Interviewer: What is the target?

Designer: A Sel1 repeat family protein from Leeia, possibly just one domain of it.

Interviewer: And the site?

Designer: A mostly helical surface with hydrophobic, polar and charged side chains, plus a few loops. Every structure and binding verdict here comes from prediction, not measurement.

Interviewer: The target sequence is: MASSRLWNRYTLTALCILPVAALWGWQQLYVRGPSLSPAALSQQLQLAQAGDSKAMVALIQHYQLSVPGDPKQARYWMTQAADKGIAAWQYQLGNDLLREGQTASGCRYLTLAAAQGEEEARQLLAASPACAKPA

The starting design, an 83-residue minibinder, is: MKGLLKIALFKLIVRLFAFNGEGEPEEYFDRLYEKIEDDPEEFQRAMNRLRSKIESLPNPEDRKILLADLKMVERAFFYENVA

Predicted complex (target, then binder):
């Protein structure tokens, strides 16, 4: 009960008044999308090609979230990160593959993520009868 | 400019709790934001958890709205902590 006092005031203020900085930030989020500079992108590509996991994640975010993004490059680097064993990306890739109808691959990545303790992967596997049956 | 992640995340949480019929979005937001604001691993886990909750909603238009909100949260985090 007491915590709502502060948040309600700020929530109402944010909805009614848009400062210049917030308008600029909304343009970055909705119209342009954030992105890596060309130099930073080149550096992250080199590092990711050498196996750097943090660089792979930065590339996934860049290609997914920038405008006009690149979904094919985002998928490539997400697959590299998942194959390197990063459970959060194994989960996201597995979930995406299931939604796209690539059930065998999707279930495999979800199983890998669940084996690493990713709770959302265990829950999704339990909710997905297609993952319970053999090929 | 700091605060984009906070605003975007708050909007997502309030709308998700409203669509899901849950109370106390402010308390959930406060705990979540403190955990994730500058921690990329916790951020990705939180996004996976929120995406899972959104994907389990029955109305496809609700899912579409909230997934767009989630993308703005991810963009805000990327802008504030990576780009």

Each mutant is compared with the reference, the best design so far. Binder Met72, in helix 4, rests on target Leu29 and Tyr30. How does M72A affect the favourability of binding?

Designer: It goes up in the prediction, so this mutant becomes the reference. Ala72 keeps both partners, and binder Asp69 gains a hydrogen bond to Tyr30, though some packing elsewhere goes. The smaller side chain probably lets the helix settle closer.

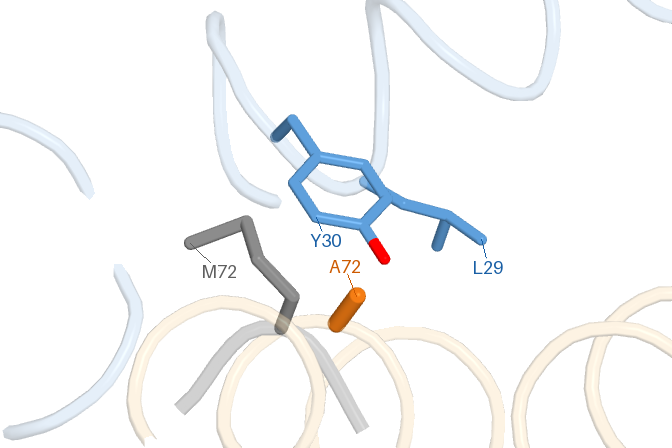
M72A beside target Leu29 and Tyr30, with the old side chain gray, the new one orange and target residues blue. In every panel, a dashed line is a polar contact in that particular model; the description keeps to bonds found in a majority of the models.

Interviewer: Also in helix 4, binder Arg75 hydrogen-bonds to the target backbone at Leu29 and Leu65 and lies against Pro34. How's binding affected by R75Y?

Designer: Very negatively, as modelled, with no reliable placement of the binder. A rigid ring presumably can't mimic a flexible, positive side chain reaching for backbone carbonyls.

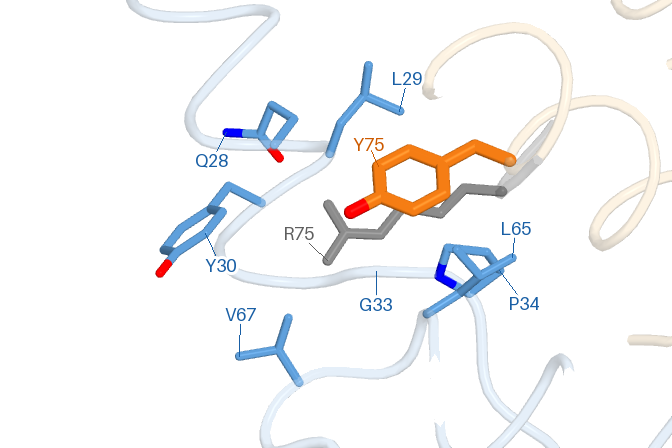
R75Y with target Leu29, Pro34, Leu65 and their neighbours.

Interviewer: Binder Ala72 sits on target Leu29 and Tyr30. Is A72W expected to enhance or reduce affinity?

Designer: Expected to reduce it. Tryptophan finds no stable contact, and binder Lys11 and Asp69 lose their hydrogen bonds to Tyr30. The ring looks too bulky.

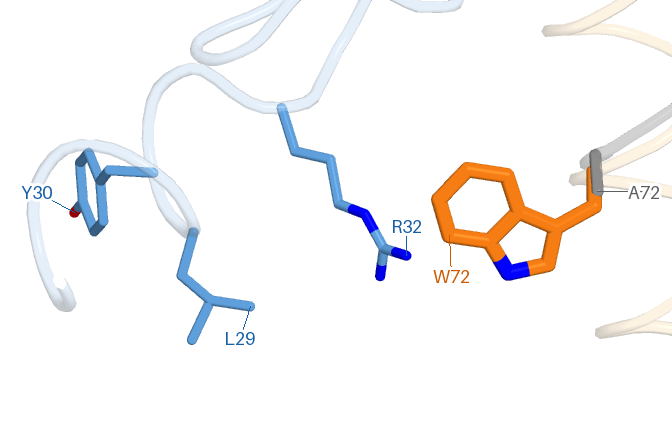
A72W with target Leu29, Tyr30 and Arg32.

Interviewer: Binder Arg51, in helix 3, has no lasting target contact. With R51Y, is binding tightened or loosened?

Designer: Loosened, the prediction suggests. Tyrosine only grazes target Tyr91, Asn95 and Arg99, while binder Lys11 loses its bond to target Tyr30 and binder Arg45 its packing on target Glu118. The local contacts don't explain why.

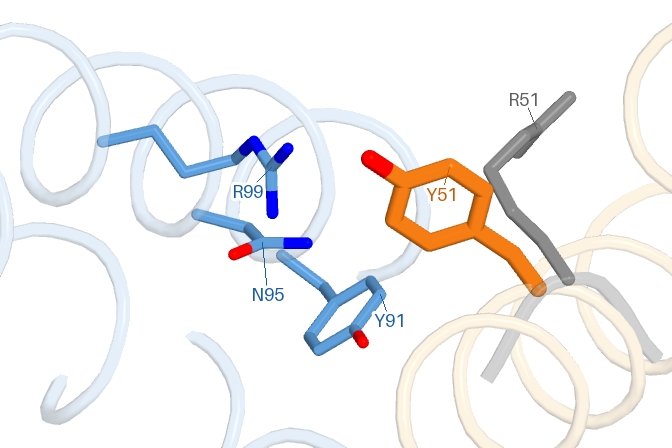
R51Y with target Tyr91, Asn95 and Arg99.

Interviewer: Binder Arg15, in helix 1, also lacks a steady partner. Could R15K cost the binder some grip?

Designer: No, the predicted grip stays about as before, and the reference stands. Lysine keeps the charge and likewise engages nothing.

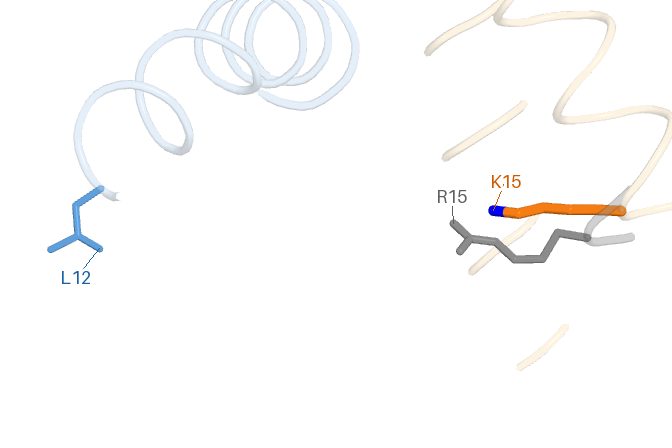
R15K with target Leu12.

Interviewer: Binder Arg75 holds the target backbone at Leu29 and Leu65, and binder Val82, in the same helix, touches target Ala58. Is R75K with V82F enhancing, neutral or detrimental?

Designer: Enhancing, by prediction, and both swaps enter the reference. Lys75 bonds to the target backbone at Leu29 and Arg32, while Phe82 spreads over target Lys54, Val57 and Ala58. Keeping a flexible hydrogen-bond donor while covering more nonpolar surface plausibly helps, but neither swap can take the credit alone.

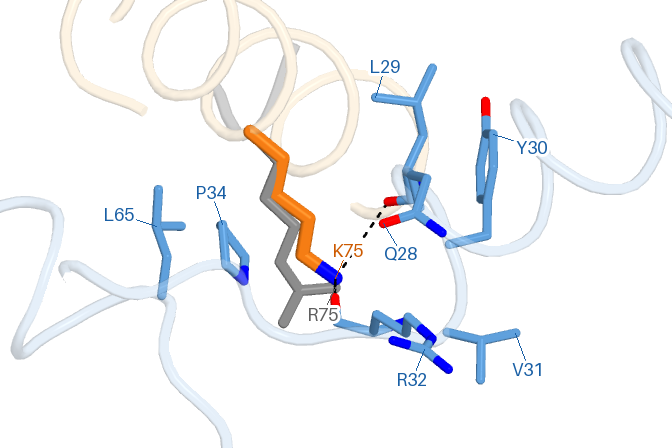
R75K with target Leu29, Arg32, Pro34, Leu65 and their neighbours.

Interviewer: Binder Arg45, in helix 3, forms a salt bridge with target Glu118. What does R45E do to the favourability of binding?

Designer: It drops sharply in the model. Glu45 sits close to Glu118, so repulsion likely replaces attraction. The binder also loses packing on target Trp24, Leu29 and Ile86.

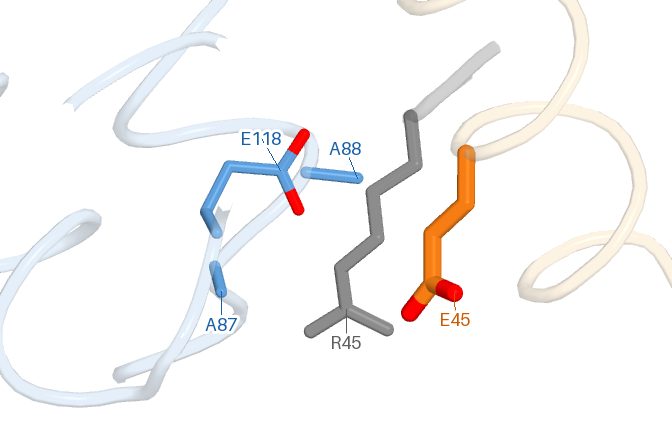
R45E with target Ala87, Ala88 and Glu118.

Interviewer: Binder Ala76, in helix 4, just brushes target Leu29. How does binding respond to A76L?

Designer: Very negatively, according to the prediction. Leucine reaches target Tyr30, but binder Met1 and Leu4 come off target Trp24 and Leu29. The added bulk may push helix 1 away.

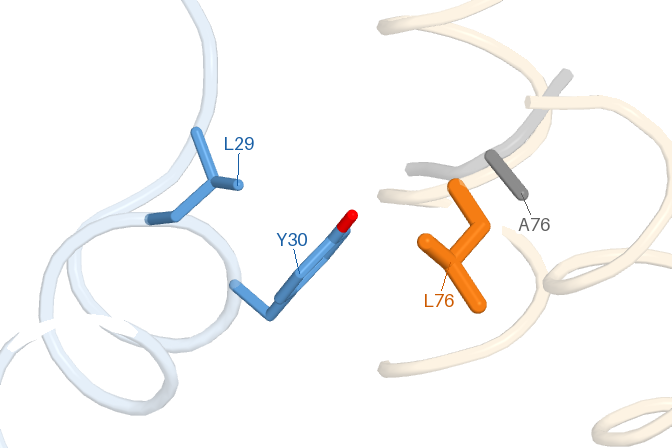
A76L with target Leu29 and Tyr30.

Interviewer: Binder Arg49, in helix 3, leans on target Glu120. Should R49K raise or lower affinity?

Designer: It's expected to do neither, so the reference keeps arginine. Lysine makes the same contact, suggesting that either long, positive side chain serves.

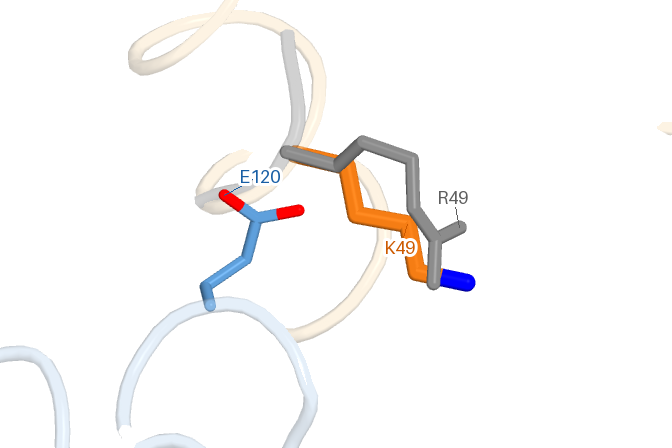
R49K with target Glu120.

Interviewer: Binder Ala8, in helix 1, lightly touches target Leu29. Does A8G tighten or loosen binding?

Designer: Loosens it, by the look of the model. That contact disappears, as does binder Ala72's packing on Leu29. Glycine may also make the helix less stable.

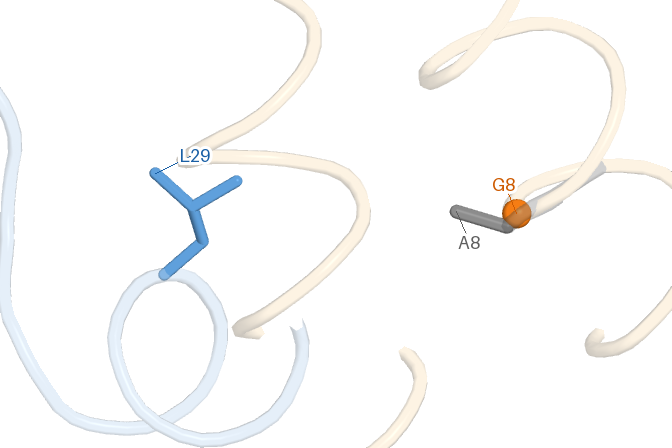
A8G with target Leu29.

Interviewer: Binder Asn48, in helix 3, hydrogen-bonds to target Ala88's backbone and nestles against target Tyr91. Could N48R weaken the grip?

Designer: Yes, the predicted grip loosens greatly, and no convincing binding arrangement emerges. Arginine is probably too long for a spot where a short amide reaches the backbone.

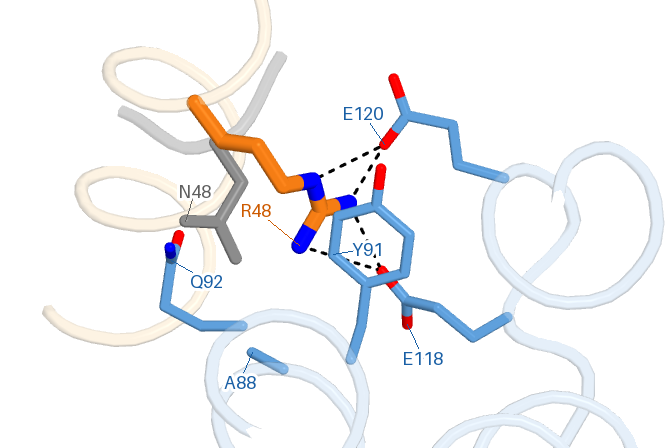
N48R with target Ala88, Tyr91, Gln92, Glu118 and Glu120.

Interviewer: In the current reference, binder Arg51 hydrogen-bonds to target Gln92, and binder Ala72 rests on target Leu29 and Tyr30. How would you classify R51L with A72E?

Designer: Strongly detrimental, as computed, and the binder shifts position. Leu51 merely skims target Asn95, and Glu72 holds no steady contact. A lost hydrogen bond and a charge facing a hydrophobic patch could each hurt; this mutant can't separate them.

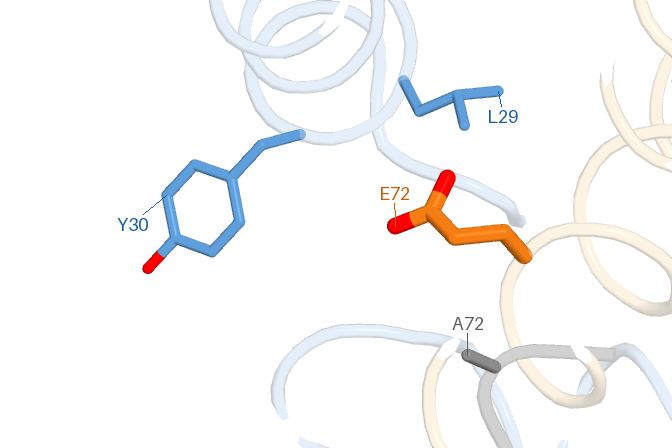
A72E with target Leu29 and Tyr30.

Interviewer: Binder Phe78, in helix 4, lies among target Pro34, Ser35, Leu36, Gln61 and His62. Where does F78A take the favourability of binding?

Designer: Far down, in the prediction, with no trustworthy complex left. A methyl group presumably leaves empty the hollow that the ring fills.

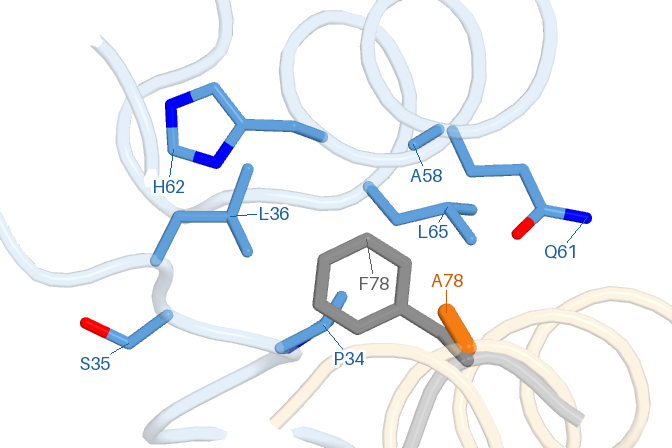
F78A with target Pro34, Ser35, Leu36, Gln61, His62 and their neighbours.

Interviewer: Next door, binder Tyr79 hydrogen-bonds to target Gln28 and packs against it, Leu29 and Pro34. How's binding affected by Y79I?

Designer: Positively, as modelled, making this the reference. Ile79 keeps only Pro34. Elsewhere, binder Arg49 gains a salt bridge to target Glu120 as binder Ser52 loses its hydrogen bond there. The contacts don't clearly explain the gain, but the bonds to Gln28 seem dispensable.

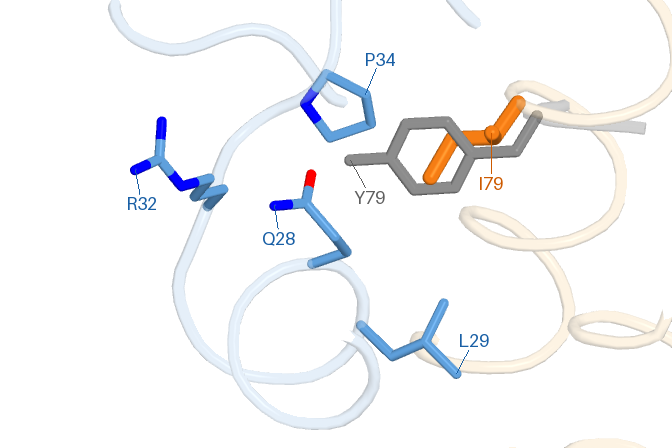
Y79I with target Gln28, Leu29, Arg32 and Pro34.

Interviewer: Binder Ala72 still touches target Leu29 and Tyr30. Is A72L likely to enhance or reduce affinity?

Designer: It's expected to reduce it. Leucine retains only Tyr30, binder Asp69 loses its bond to that residue, and binder Lys75 lets go of target Arg32's backbone. With methionine and tryptophan also trailing alanine, space here seems tight.

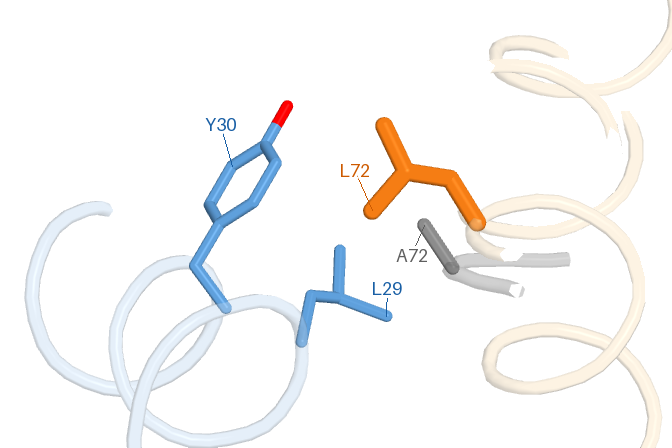
A72L with target Leu29 and Tyr30.

Interviewer: Binder Glu55, in helix 3, forms a salt bridge with target Arg99, and binder Phe78 fills the hollow by target Pro34 and His62. With E55L and F78M together, is binding tighter or looser?

Designer: Much looser, going by the prediction. Leu55 has no stable partner, while Met78 touches the same residues as the ring did. The lost salt bridge is a plausible cause, but methionine may also fit less well, and neither swap appears alone.

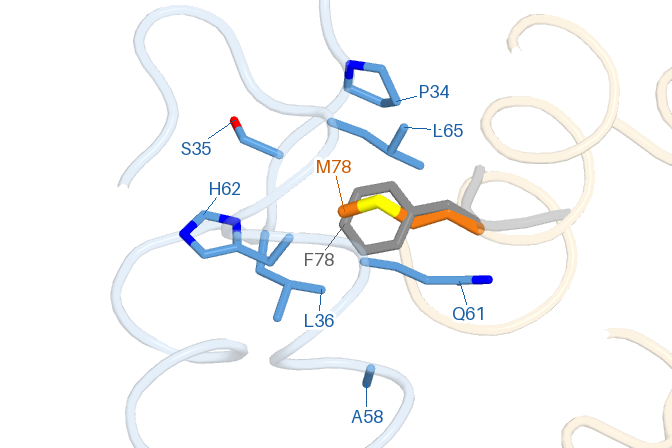
F78M with target Pro34, Ser35, Leu36, Gln61, His62 and their neighbours.

Interviewer: Which design comes out best overall?

Designer: The one carrying M72A, R75K, Y79I and V82F. Its modelled interface is confident, and it is predicted to bind far better than the start.

Its sequence is: MKGLLKIALFKLIVRLFAFNGEGEPEEYFDRLYEKIEDDPEEFQRAMNRLRSKIESLPNPEDRKILLADLKAVEKAFFIENFA

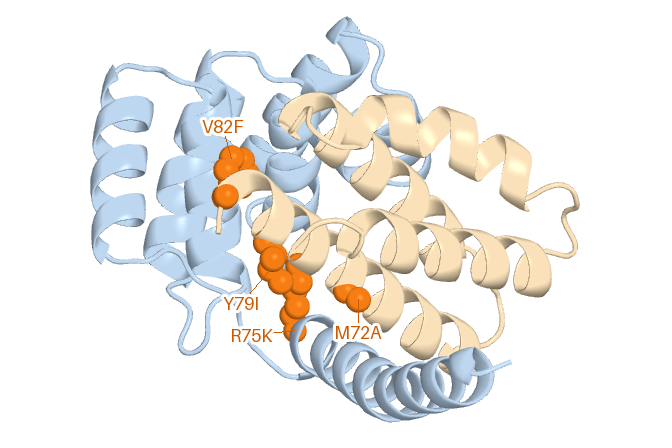
The whole final complex, with the target pale blue, the binder pale orange and side chains that differ from the start as orange spheres.

Interviewer: So what does this target want from a binder?

Designer: The predictions favor an interface carried by binder helices 3 and 4. In helix 4, that means alanines at 72 and 76 near target Leu29 and Tyr30, a flexible, positive hydrogen-bond donor at 75, and phenylalanine at 78 in the hollow by target Pro34 and His62. Isoleucine beats tyrosine at 79, and phenylalanine at 82 covers target Val57 and Ala58, though its benefit is only seen alongside Lys75.

In helix 3, they favor a short amide at 48 for target Ala88's backbone, and positive side chains at 45 and 49 facing target Glu118 and Glu120. Binder Arg51 and Glu55 look worth keeping, the latter on less direct evidence. They disfavor bulk at binder positions 48, 72 and 76, tyrosine at 51 or 75, an acid at 45, glycine at 8, and cutting the ring at 78 down to alanine.